# Side-chain replacements in a nanobody against a Streptomyces SH3 domain-containing protein

The target is an SH3 domain-containing protein from Streptomyces.

Target sequence: MGMRQMKRKAGAVLVATALLTGVSGFAAASSAQAAEAATCWGTNVTNNSSLETTMKGTYNLKVGVGTVCGNVRSVSTGSTFYVWCGAINPDSGVLWFLGRVKGDPTSKIGYMSSDNLNYVSGTWSYC

Starting nanobody, numbered sequentially rather than by an antibody scheme: QVQLQESGGGLVQAGESLRLSCAASGGTSSIKVMGWFRQAPGKEREFVASIWWPGGTTYAMDFVKGRFTISRDNSKNTLYLQMNSLKPEDTAVYYCAASESLSMSDKTRKYDYWGQGTQVTVSS

All structures and changes in binding are computed predictions, unconfirmed by measurement.

## 1. T57N and L102G

The predicted consequence of T57N with L102G is greatly weakened binding, and the starting design remains the template. In it, binder T57 (CDR2) hydrogen-bonds to the backbone of target W124 and packs against W124 and Y126. Binder L102 (CDR3) rests on target L51, F97, L117 and Y119, a hydrophobic patch that glycine has no side chain to cover. The variant has no reliable pose, and the two effects cannot be separated.

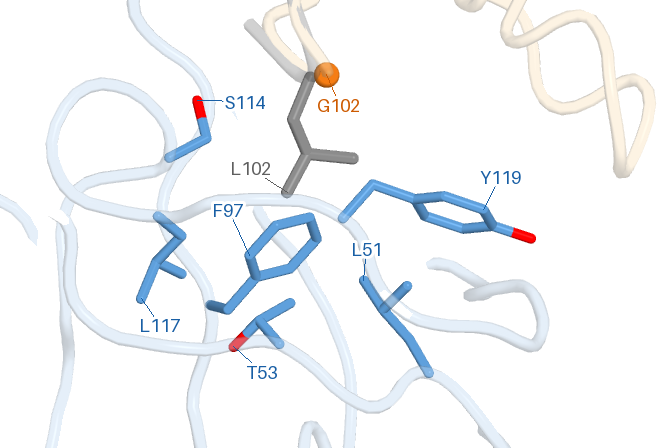
L102G, overlaid on the template's pose, near target L51, F97, L117 and Y119, with the old side chain gray, the new one orange and target residues blue. Dashes in these pictures mark polar contacts in a single prediction; only those that persist from model to model count as bonds in the text.

## 2. K32Y and K107R

K32Y with K107R gives a predicted better binder, which becomes the template. At CDR1 position 32, tyrosine packs on target Y119 as lysine did, but with an uncharged ring. In CDR3, arginine keeps lysine's hydrogen bond to the target S92 backbone, adds one to the D91 backbone and packs on S92. Binder W52 and P54 gain packing on target L51 and Y119, respectively, while W52 loses its hydrogen bond to target T123. Either replacement could account for the gain.

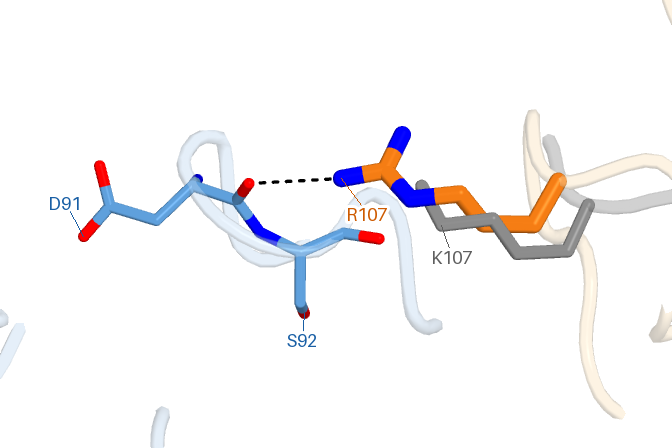
K107R beside target D91 and S92.

## 3. Y59W and S105D

Against the template, the Y59W, S105D variant ranks far lower for predicted binding. Binder Y59 (CDR2) packs on target M3 and I88, while binder S105 (CDR3) only grazes target S92 and G93. No dependable pose emerges for the variant. The larger ring may fit poorly, or the new charge may be unwelcome near the target backbone.

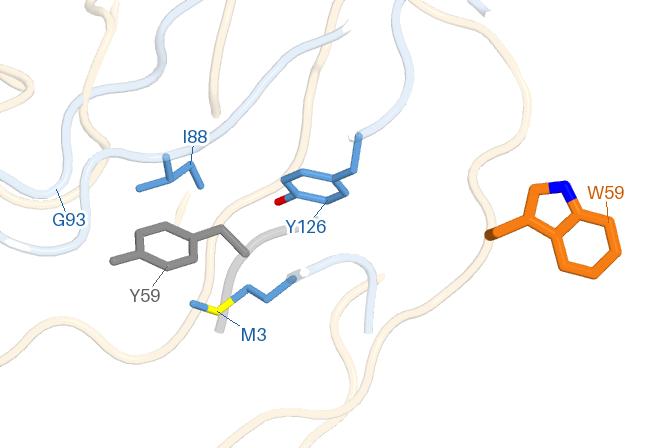
Y59W, overlaid on the template's pose, with target M3, I88, G93 and Y126.

## 4. G55Q and T57V

Predicted binding of the G55Q, T57V variant is severely impaired. Binder G55 (CDR2) lies at the edge of target T123, and the variant cannot be placed with confidence. Valine has threonine's shape but lacks a hydroxyl to bond with the target W124 backbone, and glutamine may restrict a loop conformation that glycine allows. Either could explain the loss.

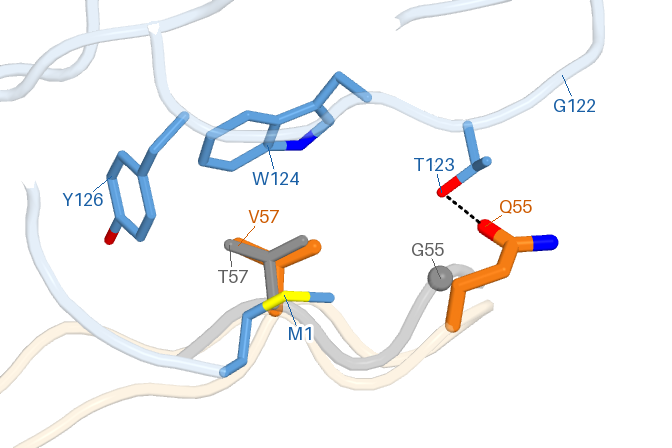
T57V and G55Q near target T123, W124 and Y126.

## 5. W52F

W52F alone strengthens predicted binding and is carried into the template. Tryptophan at this CDR2 position packs on target L51, Y119, T123 and W124, and phenylalanine retains all but L51. The smaller ring may sit more comfortably between the target's aromatic residues, although the contacts themselves do not explain the gain.

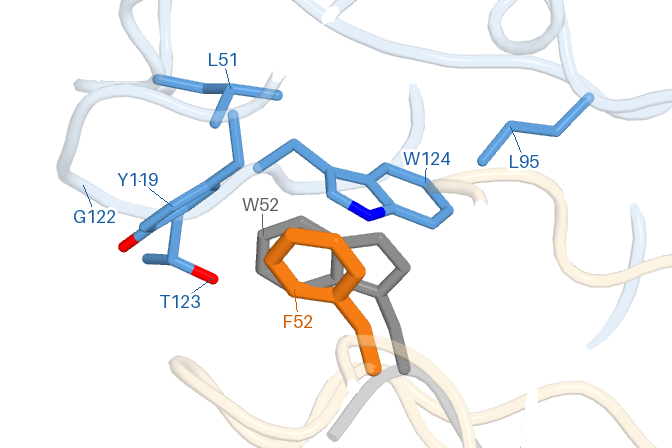
W52F among target L51, Y119, T123 and W124.

## 6. T57N

T57N alone yields a much worse binder in the prediction. Asparagine keeps the packing and backbone hydrogen bond at target W124, and adds a hydrogen bond to target T123, but loses the packing on target Y126. This suggests that threonine's compact, branched fit against Y126 is worth more than an extra polar contact.

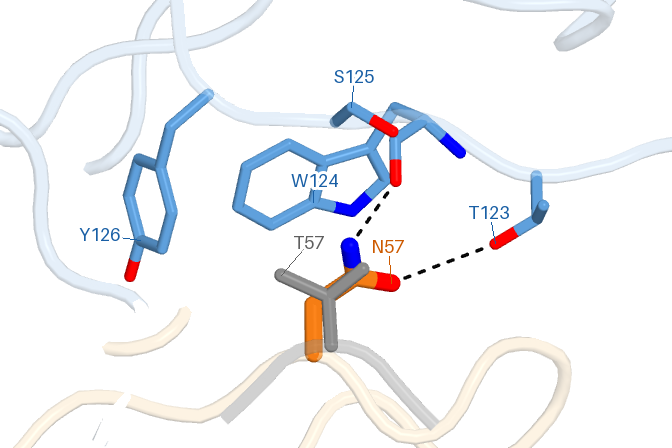
T57N beside target T123, W124 and Y126.

## 7. P54A and G55R

Compared with the template, the P54A, G55R variant ranks far lower for predicted binding. In the template's CDR2, P54 packs on target Y119 and G55 lightly brushes target T123. The variant's pose is too uncertain to assign contacts. Proline and glycine both shape backbone turns, so replacing them may distort the loop.

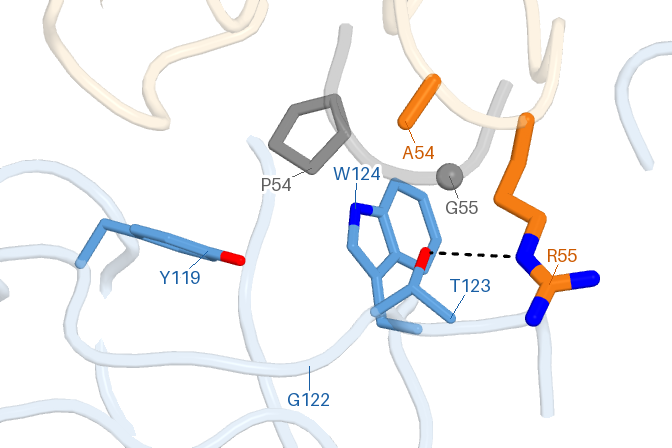
G55R and P54A near target Y119, G122, T123 and W124.

## 8. Y32G and T58D

With Y32G and T58D, modelled binding is strongly impaired. Glycine at binder position 32 gives up the packing on target Y119 and makes no stable contact. At CDR2 position 58, aspartate preserves threonine's backbone hydrogen bond to target Y126. Uncovering Y119 is a plausible cause, but a cost from the added charge cannot be excluded.

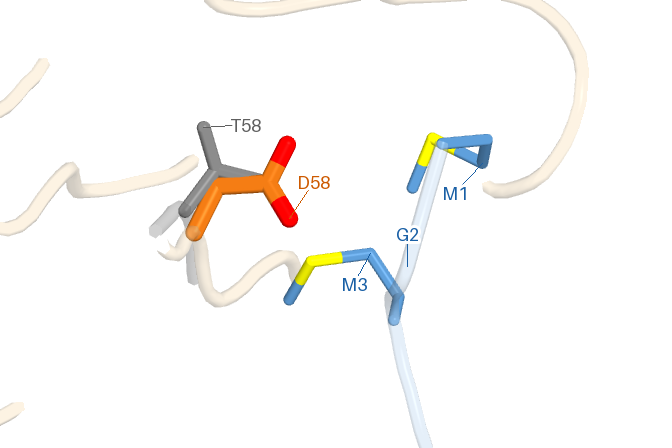
T58D near target M1, G2 and M3.

## 9. Y32L and D106N

The computed consequence of Y32L with D106N is stronger binding, and both replacements enter the template. Leucine packs on target Y119 as tyrosine did, so that contact does not require a ring. At CDR3 position 106, asparagine skims target S92 and G93 as aspartate did, without the negative charge. Binder L102 also regains packing on target L51. Better hydrophobic fit and removal of the charge are both possible explanations.

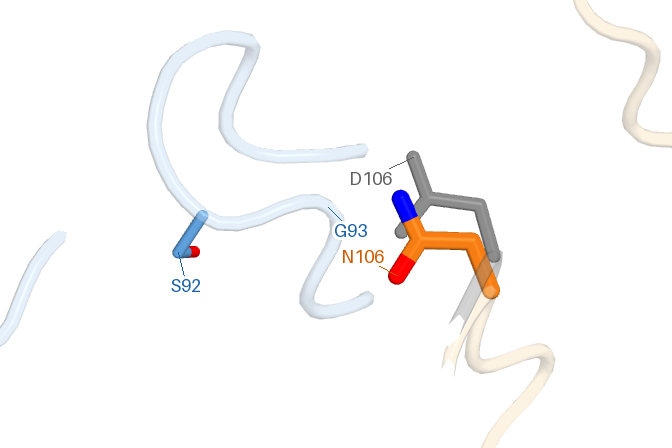
D106N beside target S92 and G93.

## 10. T57Q and T58F

T57Q with T58F is predicted to make a worse binder. Glutamine maintains threonine's contacts with target W124 but not the packing on target Y126. Phenylalanine keeps the backbone hydrogen bond to Y126 but loses the bond that binder T58 makes to the target M1 backbone. Binder F52 also comes away from target Y119, so the decline may have several sources.

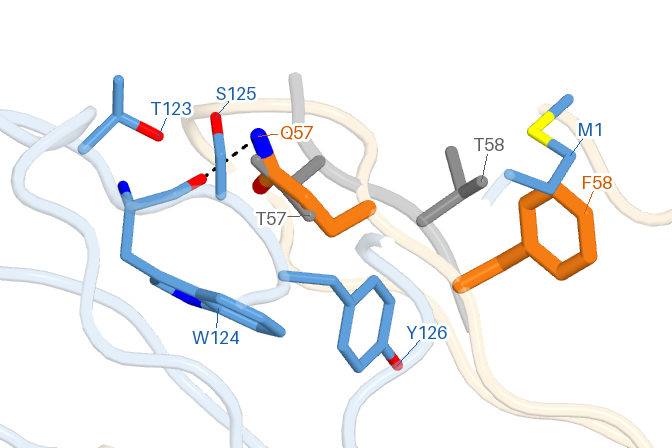
T57Q and T58F near target M1, W124 and Y126.

## 11. F52L and Y59Q

Benchmarked against the template, the F52L, Y59Q variant falls far behind in predicted binding. The replacements remove the binder ring that lies on target Y119, T123 and W124 and the one that lies on target I88. No trustworthy pose results. Loss of flat packing surface is a reasonable inference, though it cannot be assigned to either position.

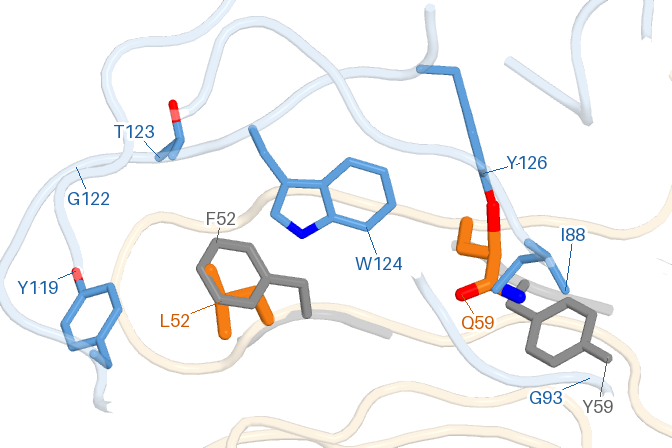
F52L and Y59Q with target I88, Y119, T123 and W124.

## 12. Y59I and N106L

In the model, binding of the Y59I, N106L variant is impaired. Isoleucine packs on target I88 as tyrosine did, and leucine turns asparagine's marginal contact into packing on target G93. These contacts do not account for the decline. Isoleucine may cover less surface than the ring, or position 106 may suit a polar residue.

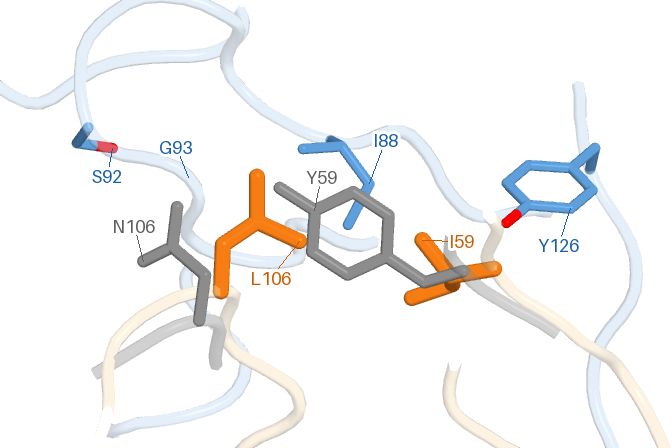
Y59I and N106L near target I88, S92 and G93.

## 13. T57S and L102P

T57S with L102P is expected to weaken binding greatly. Serine, which lacks threonine's methyl group, keeps the contacts with target W124 but loses target Y126. Proline trades leucine's packing on target L51, L117 and Y119 for glancing contacts nearby. Binder G55 gains a backbone hydrogen bond to target T123, and binder S103 gains packing on target S114 and D115. These additions apparently cannot offset the lost hydrophobic contacts.

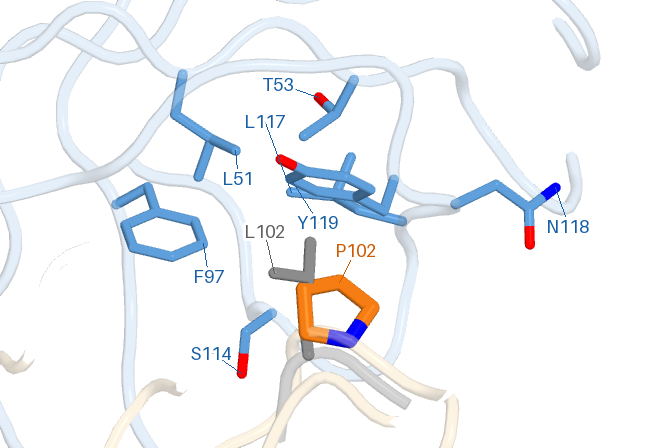
L102P near target L51, F97, L117 and Y119.

## 14. L32N and T57N

The L32N, T57N variant is a far worse predicted binder. Binder N32 still packs on target Y119, while binder N57 again holds target W124, adds a hydrogen bond to T123 and loses Y126. Binder L102 exchanges target L51 for F97. Because T57N alone carries a large predicted penalty in variant 6, little can be concluded about L32N.

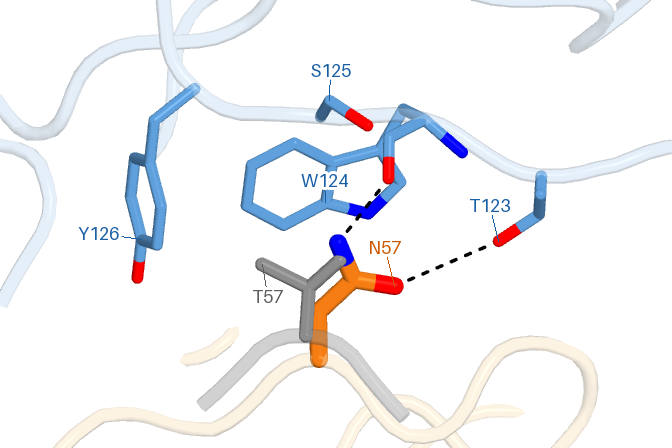
T57N with target T123, W124, S125 and Y126.

## 15. L102Q

Relative to the template, the L102Q variant ranks lower for predicted binding. Glutamine keeps leucine's packing on target Y119, gains target F97 and hydrogen-bonds to the target L117 backbone, but no longer packs on L51 or L117. Binder S103 adds hydrogen bonds to target S114 and the D115 backbone. The extra polar contacts seem a poor substitute for a nonpolar side chain on this patch.

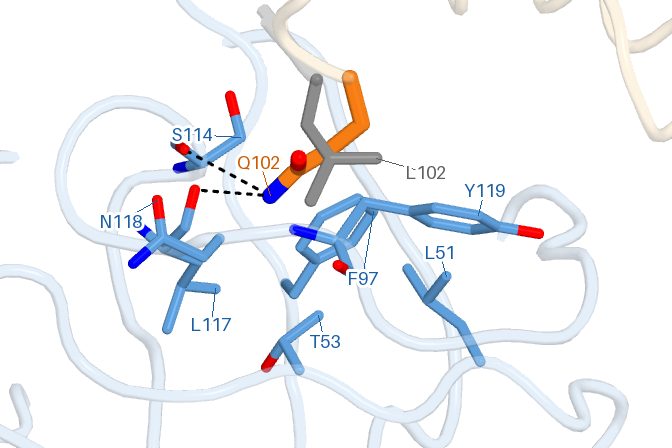
L102Q among target L51, F97, L117 and Y119.

## Final design and target preferences

The best design is variant 9, which differs from the start by K32L, W52F, D106N and K107R. Its predicted binding is far better than the starting design's, and its interface is modelled with confidence.

Final sequence: QVQLQESGGGLVQAGESLRLSCAASGGTSSILVMGWFRQAPGKEREFVASIFWPGGTTYAMDFVKGRFTISRDNSKNTLYLQMNSLKPEDTAVYYCAASESLSMSNRTRKYDYWGQGTQVTVSS

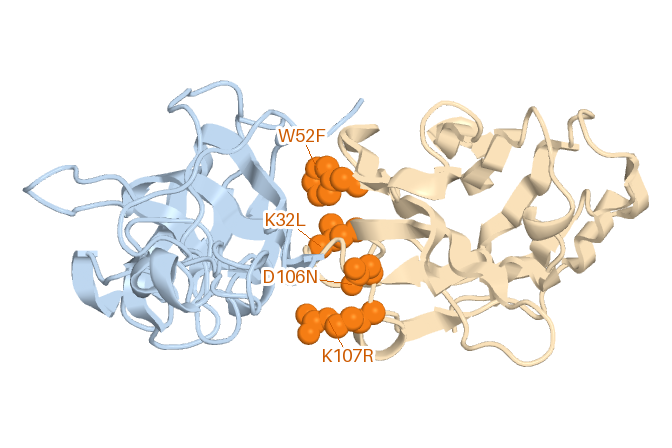
The final complex, with the target pale blue, the binder pale orange and side chains that differ from the start as orange spheres.

The predictions favor nonpolar cover for the target surface around L51, L117, Y119 and W124. On the binder, this means phenylalanine over tryptophan at 52 and leucine over glutamine at 102, each supported by a single replacement. Leucine at 32 also covers target Y119, although its evidence comes from paired replacements.

Along target W124 and Y126, the predictions favor threonine at binder position 57, which combines hydrogen bonding with close packing. Every variant that replaces it fares worse. Beside it, binder T58 bonds to target M1 and Y126, and the ring of binder Y59 covers target I88. In CDR3, M104 packs on target L95 and W124, S103 hydrogen-bonds to target D115, and K110 forms a salt bridge with D115, but none of these binder residues is varied. Binder N106 and R107 each arrive with a second replacement and are not among the main final contacts, so their contributions remain uncertain.

The predictions disfavor trading hydrophobic packing for extra hydrogen bonds at binder positions 57 and 102. On evidence from paired replacements only, they also argue against glycine at 32, glycine or proline at 102, removing the rings at 52 and 59, and disturbing P54 and G55 in CDR2.